Interviewer: A glutamate stands out on one helix of our target, an alpha/beta fold hydrolase from Gammaproteobacteria, where it meets a tyrosine, a lysine and a tryptophan of a nanobody binder.

The target is: MPLYPEVPPRLKAAERFLKQKGVKTLVIVAHSQGATMSSYYLSRNTNDIQGFVAIGMGATQKDSDVNSSISLKTINIPVLDLYGTDDLPGVLETAELRKQAAAHNPQYSQKVIQGANHFFDEMNDELVVAVADWSQQF

The starting nanobody is: EVQLVESGGGLVQAGESLRLSCAASGSITDDDGFGWYRQPPGKQREGVAAIVSEDLTSYAESVKGRFAISKANAKNTVYLQMNSLRPEDTAVYYCKVWNEYDSYWGQGTQVTVSS

Predicted structure:
């Protein structure tokens, strides 16, 4: 069960609004627990999302319903799994779990930014460049 | 506040097996993750295996199919079963425990595999 049951309906509503306005390409960019919940949404809901950027996403939950390493197994859109070498243990220690969960997805990419912490303090430009470079495929 | 004690290391011949144990004490919960790391002579420490739950484990490519990580939650103990050992598996093996915010290392146990 997701920790925030209101998140999937709100994401669906936002997706519908933007598509009704003629937007063709939607990418979710989410941080930390927001990325975990976004991966849950993408894995468990019909959607028309073209890409997913997870920043500082961990996979530490024992409850498999919300664990991003379970969600990633059924996500087939382009994914950028982005974190820094100085991120929290929950992100660092589960990076291989997340990569192996996404092994079926040839459009999954895991990127590590040297020196960045969980919030990318003093490394905002590096974060923006990484996301922008990845987004060129759209 | 968290202590990890590795055991089970030693000298073995290539092709033999060893089982490492890591007993955890202190402020440990059932929600904590565990990993095994190793430092070969003259090289950097590298990840070997990690476990979040019985269904959520990962392994370095060099040990897949030969090593297995497991956890006995009632004992706060994690194991590394090492089969078909090779000389290149020679290293100090470290246990690590983590949650989202904190991690703690064990002191290490030596594994030496002779040809």

How do they fit together?

Designer: All structures and binding effects here come from prediction, with no laboratory measurement behind them. Numbering runs sequentially along each chain, without an antibody scheme. That glutamate, E93, forms a hydrogen bond with binder Y37 and a salt bridge with binder K96. The binder's CDR2 loop lies against target T60, I70 and L97, and its CDR3 follows target L88 to G90.

Interviewer: Take the binder edits D31T/L56Q. D31 grazes target T60 and K62, while L56 rests on N67, I70 and L97. Does this design gain or lose affinity?

Designer: It loses heavily in the prediction, so the start remains our reference, the best design so far. T31 makes a backbone hydrogen bond to target K62, and Q56 bonds to N67 and S69 but leaves L97. Polar bonds may not repay lost hydrophobic packing, though either edit could be responsible.

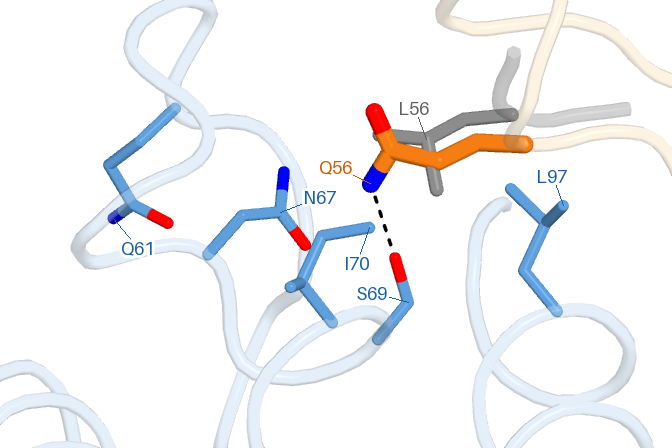
L56Q, with the old side chain gray, the new one orange, and target residues including N67, S69, I70 and L97 blue. Only one of the repeated predictions is pictured each time, with dashes for its possible hydrogen bonds; the discussion ignores those that don't recur across predictions.

Interviewer: In Y59T/W98F, Y59 has a backbone bond to target Q100, and W98 leans on E93. What's the effect?

Designer: Positive, as modelled, and this becomes the reference. T59 keeps the backbone bond, F98 fits against target T60, E93 and T94, and binder Y37 now packs against E93 too. The smaller ring probably seats more snugly, but the edits aren't separated.

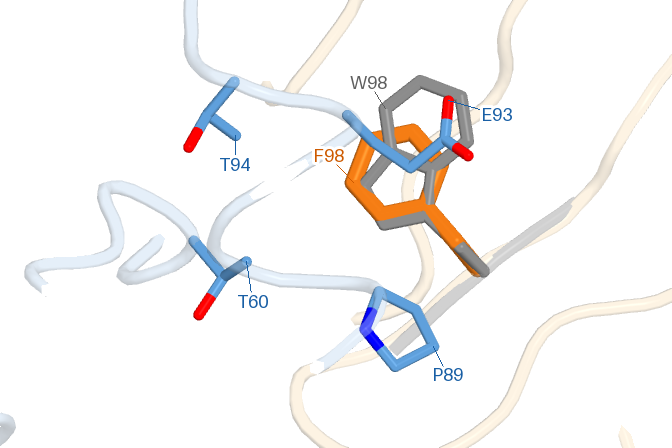
W98F beside target T60, E93 and T94.

Interviewer: Tag E100H/D102S as better, worse or tie. E100 bonds backbone to backbone with target G90, and D102 skims P89.

Designer: A predicted tie, so the reference stays. H100 keeps the bond and packs against G90, while S102 remains peripheral. Binder V52 and F98 lose target L97 and T94 respectively, perhaps cancelling any benefit.

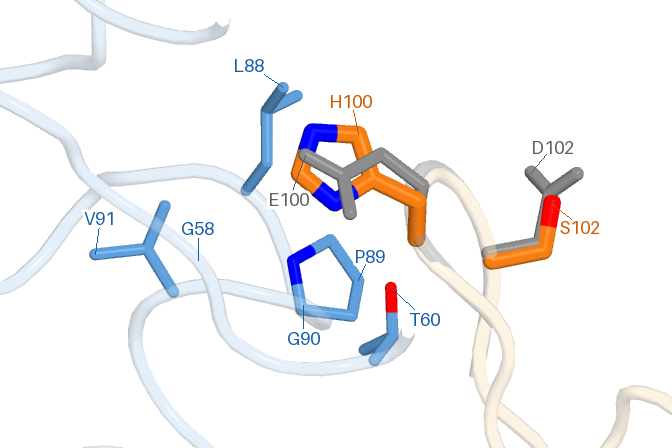
E100H/D102S near target P89 and G90.

Interviewer: With S53Q/S103T, the serines touch target K62 and P89 respectively. Is affinity gained or lost?

Designer: Predicted affinity falls. Q53 bonds to the target's Q61 backbone and meets S64, and T103 stays on P89. Position 53 no longer packs against K62, nor binder Y37 against E93, which may outweigh the new bond.

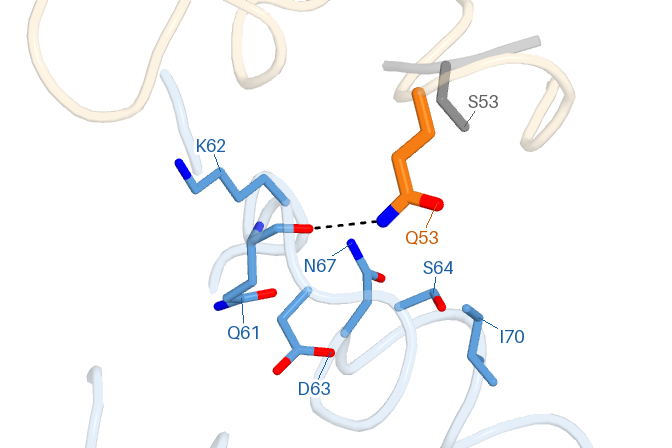
S53Q near target Q61, K62 and S64.

Interviewer: What's the effect of T57E/F98H? T57 brushes target L97 and Q100, and F98 sits against T60, E93 and T94.

Designer: Strongly negative, by prediction. E57 only grazes L97, H98 keeps just E93, and binder Y37 loses its packing there. A smaller, polar ring probably fills this patch poorly, and the added negative charge may also hurt.

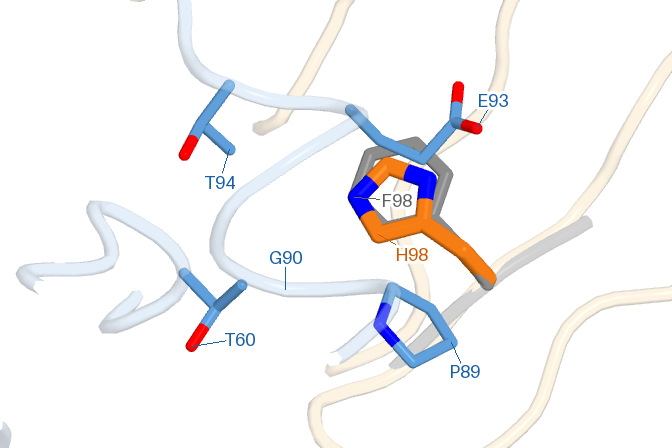
F98H beside target T60, E93 and T94.

Interviewer: V52F/T57I changes that same threonine and a valine lying on target T60 and L97. Better, worse or tie?

Designer: Far worse in the prediction. No reliable pose emerges, so there are no contacts to interpret. My guess is that phenylalanine is too bulky for the valine's space.

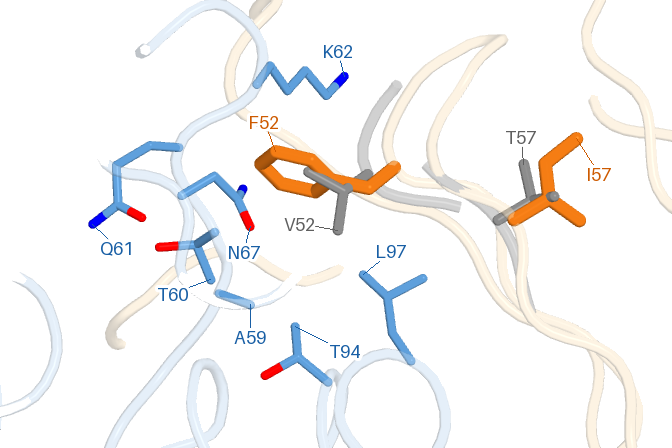
V52F/T57I with target T60, K62 and L97.

Interviewer: In E100N/Y101W, E100 has its backbone bond to target G90, and Y101 rests on L88. Does affinity rise or fall?

Designer: Neither; computed affinity is about the same, and the reference stays. N100 keeps the bond and adds one to target T60, W101 still covers L88, and binder Y37 loses its packing against E93. The exchange seems to balance out.

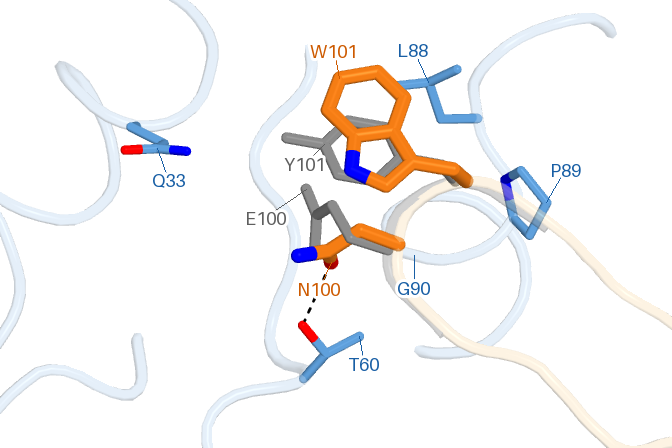
E100N/Y101W near target T60, L88 and G90.

Interviewer: And the effect of A50T/E100W? A50 scarcely reaches target E93, and E100 again offers its backbone to G90.

Designer: Positive for predicted binding, and both edits enter the reference. T50 remains marginal. W100 keeps the bond and nestles among target G58, L88, G90, V91 and H118, while binder Y101 leaves L88. The broad ring plausibly fills a largely nonpolar pocket, although T50 could contribute.

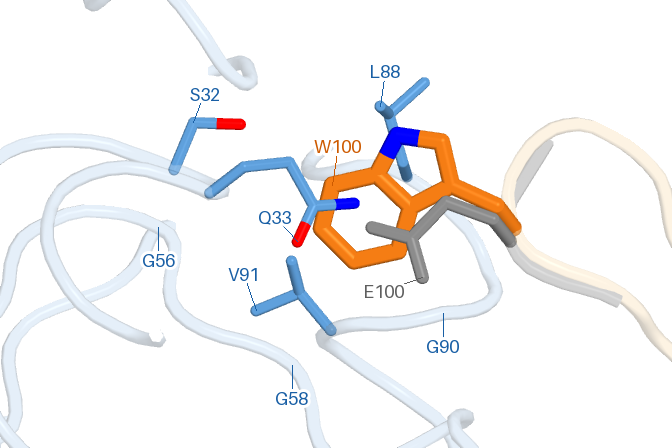
E100W among target G58, L88, G90 and V91.

Interviewer: How would you tag N99W/Y101M? N99 shares a backbone bond with target G90, and Y101 now just skirts P89.

Designer: Worse, as modelled. W99 retains the bond and M101 picks up target L88, so the contacts don't explain the loss.

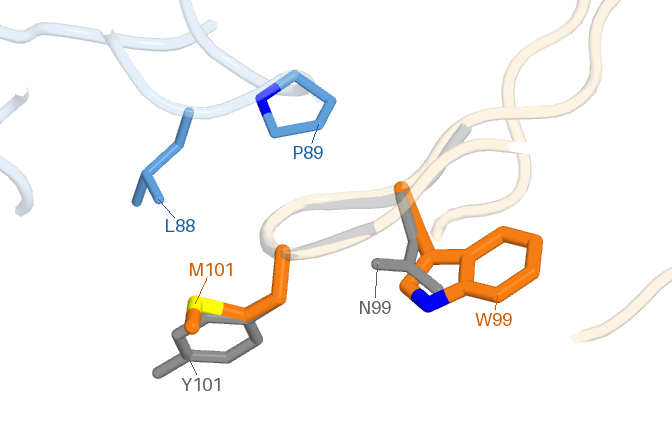
N99W/Y101M near target L88 and P89.

Interviewer: For D30E/T57M, D30 has a backbone bond to target K62, and T57 lightly touches L97 and Q100. Any gain or loss?

Designer: Neither is predicted, and the reference is unchanged. E30 preserves the bond and the charge, and M57 hardly meets L97, so the interface probably changes little.

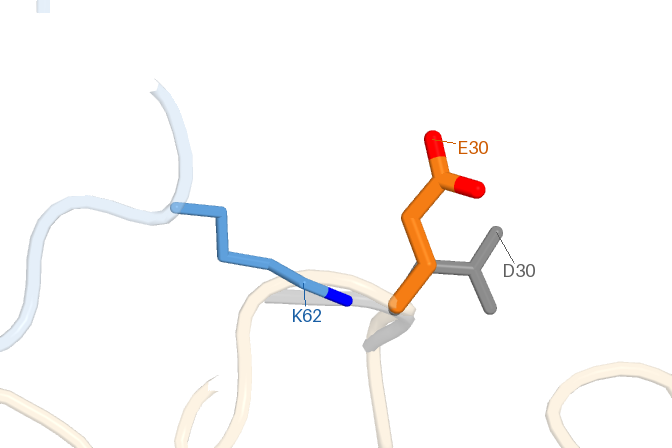
D30E beside target K62.

Interviewer: F98H/D102W replaces the ring on target T60, E93 and T94 and the aspartate at the edge of P89. In a word?

Designer: Negative, the prediction says. W102 gains no real contact, and H98 again gives up T60 and T94. That repetition suggests histidine suits this spot less than phenylalanine does.

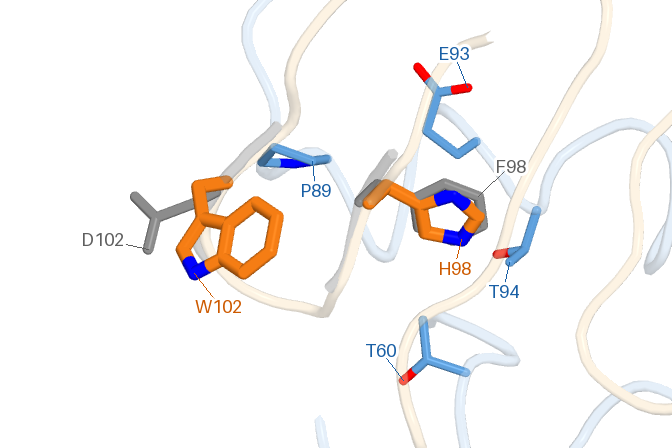
F98H/D102W with target T60, P89, E93 and T94.

Interviewer: Better, worse or tie for T57S/N99F? T57 brushes target L97 and Q100, and N99 holds the G90 backbone.

Designer: It is predicted to be worse. S57 grazes L97 and F99 keeps the bond. Binder Y101 regains target L88, but V52 loses L97. Both aromatic replacements at 99 accompany losses, so bulk there may disturb the loop.

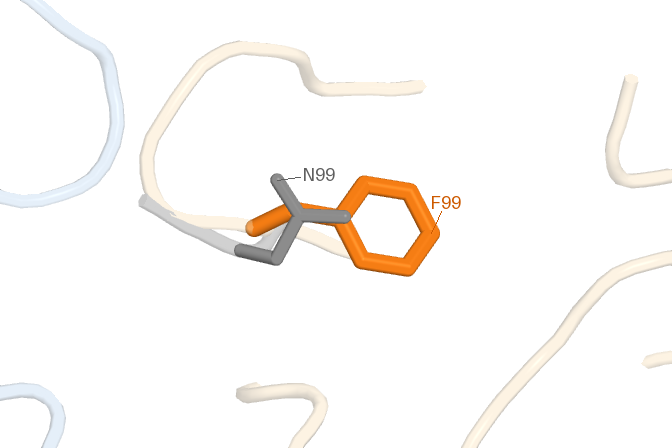
N99F, with no target residue close enough to draw.

Interviewer: D30W/W100M alters the residue bonded to target K62 and the ring lying between G58, V91 and H118. Does it gain or lose?

Designer: It loses predicted affinity. W30 has no stable partner. M100 keeps target L88 and G90 but misses G58, V91 and H118. The emptier pocket, the lost K62 bond or both could account for it.

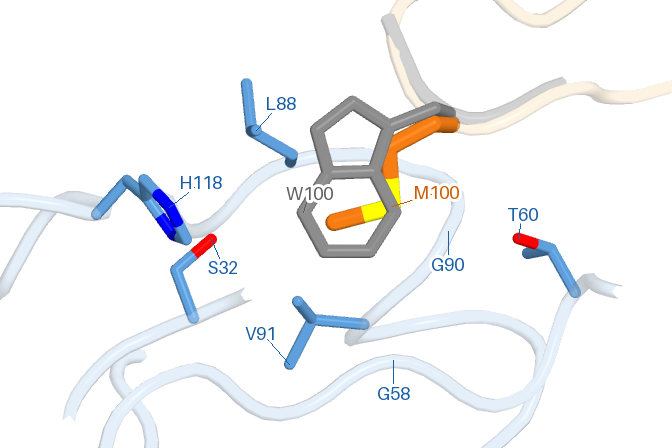
W100M among target G58, L88, V91 and H118.

Interviewer: What does D31N/S103P do? D31 is in faint contact with target K62, and S103 lies on P89.

Designer: The computed effect is sharply negative. The pose shifts, with N31 bonding to target D65 and N67 while P103 stays on P89. Binder Y37 loses its bond to E93, and V52 leaves T60 and L97. The new contacts seem to come at the expense of central ones.

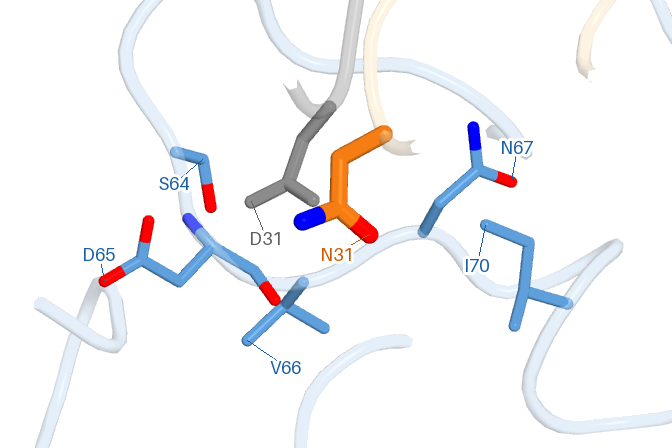
D31N near target D65 and N67, with the old binder laid onto the new pose.

Interviewer: Tag N99K/D102R, where N99 bonds to the target's G90 backbone and D102 skims P89.

Designer: Worse, by prediction. K99 loses the backbone bond and R102 stays peripheral. Neither positive charge finds a partner, so there is apparently nothing to repay that loss.

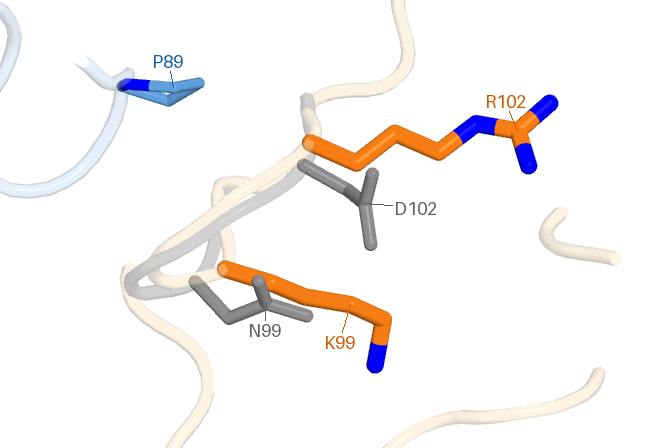
N99K/D102R near target P89.

Interviewer: In D32T/F98Y, D32 makes a backbone bond to target K62, and F98 covers T60, E93 and T94. Which way does affinity go?

Designer: Steeply down in the model. Neither new residue holds a steady contact, and binder V52 loses target L97. Tyrosine's hydroxyl may not fit the snug patch, though losing the K62 bond could matter too.

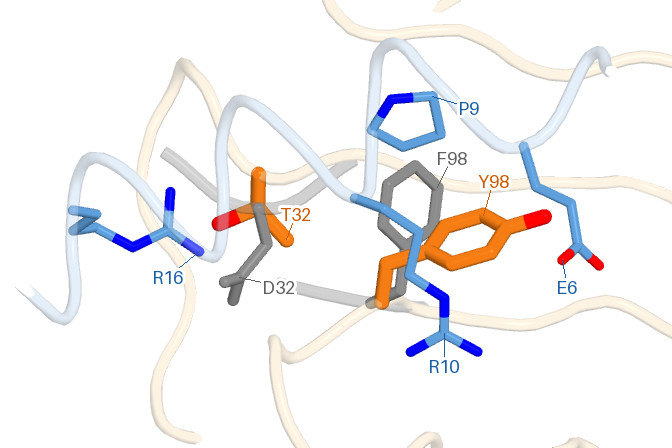
D32T/F98Y with target E6, P9, R10 and R16, the old binder laid onto the new pose.

Interviewer: F98W/W100E restores two starting residues, replacing the rings on target T60, E93 and T94 and in the pocket by V91. What's the effect?

Designer: Negative, as computed. W98 touches target G90, E93 and T94, and E100 bonds to T60 but gives up the pocket packing. Binder N99 also loses its G90 bond. With T50 and T59 still present, this supports F98 and W100 mattering as a pair.

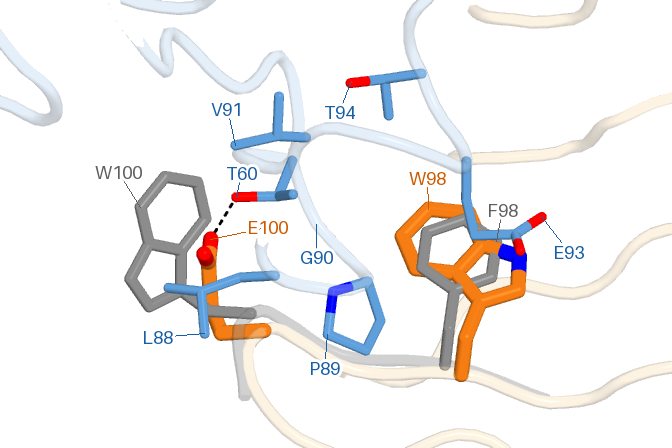
F98W/W100E near target T60, G90, V91 and E93.

Interviewer: W100Y/D102F changes that pocket tryptophan and the aspartate grazing target P89. Better, worse or tie?

Designer: Worse in the prediction. Y100 keeps the same pocket partners and adds hydrogen bonds to target S32 and the G56 backbone, while F102 hardly engages. The contacts don't explain it; burying a hydroxyl or exposing a phenylalanine might be costly.

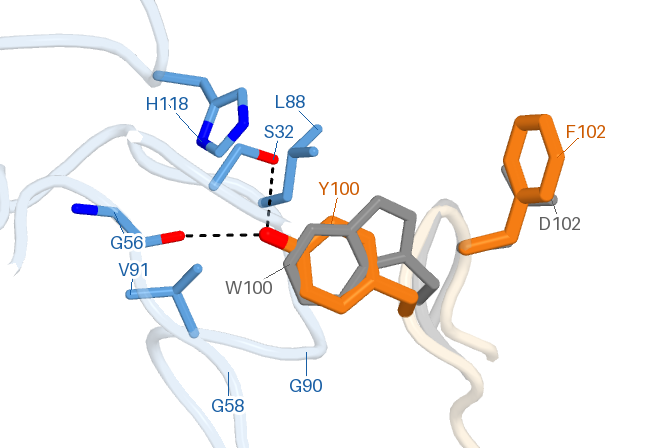
W100Y/D102F with target S32, G56, V91 and H118.

Interviewer: Which design comes out best overall?

Designer: The one carrying A50T/Y59T/W98F/E100W, which has a confidently modelled interface and is predicted to bind better than the start.

Its sequence is: EVQLVESGGGLVQAGESLRLSCAASGSITDDDGFGWYRQPPGKQREGVATIVSEDLTSTAESVKGRFAISKANAKNTVYLQMNSLRPEDTAVYYCKVFNWYDSYWGQGTQVTVSS

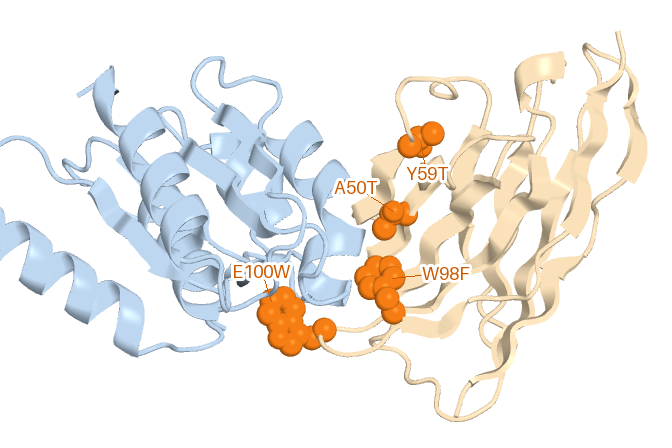
The whole final complex, target pale blue and binder pale orange, with side chains that differ from the start as orange spheres.

Interviewer: So what does this target want from a binder?

Designer: The predictions favor phenylalanine at binder position 98, against target T60, E93 and T94, and tryptophan at 100, in the pocket lined by G58, L88, V91 and H118. They keep binder Y37 and K96 as polar partners for target E93, and modest hydrophobic side chains, V52 and L56, against L97 and I70 respectively. Backbone bonds tie binder 99 and 100 to target G90, binder 30, 32 and 52 to K62, and binder 59 to Q100.

Because the edits come in pairs, individual blame is uncertain. Still, the predictions argue against polar rings at 98, smaller residues at 100, bulk at 52 or 99, a polar residue at 56, and replacing D31. Large side chains at 102 find nothing to hold, and extra hydrogen bonds are no reliable substitute for close nonpolar packing.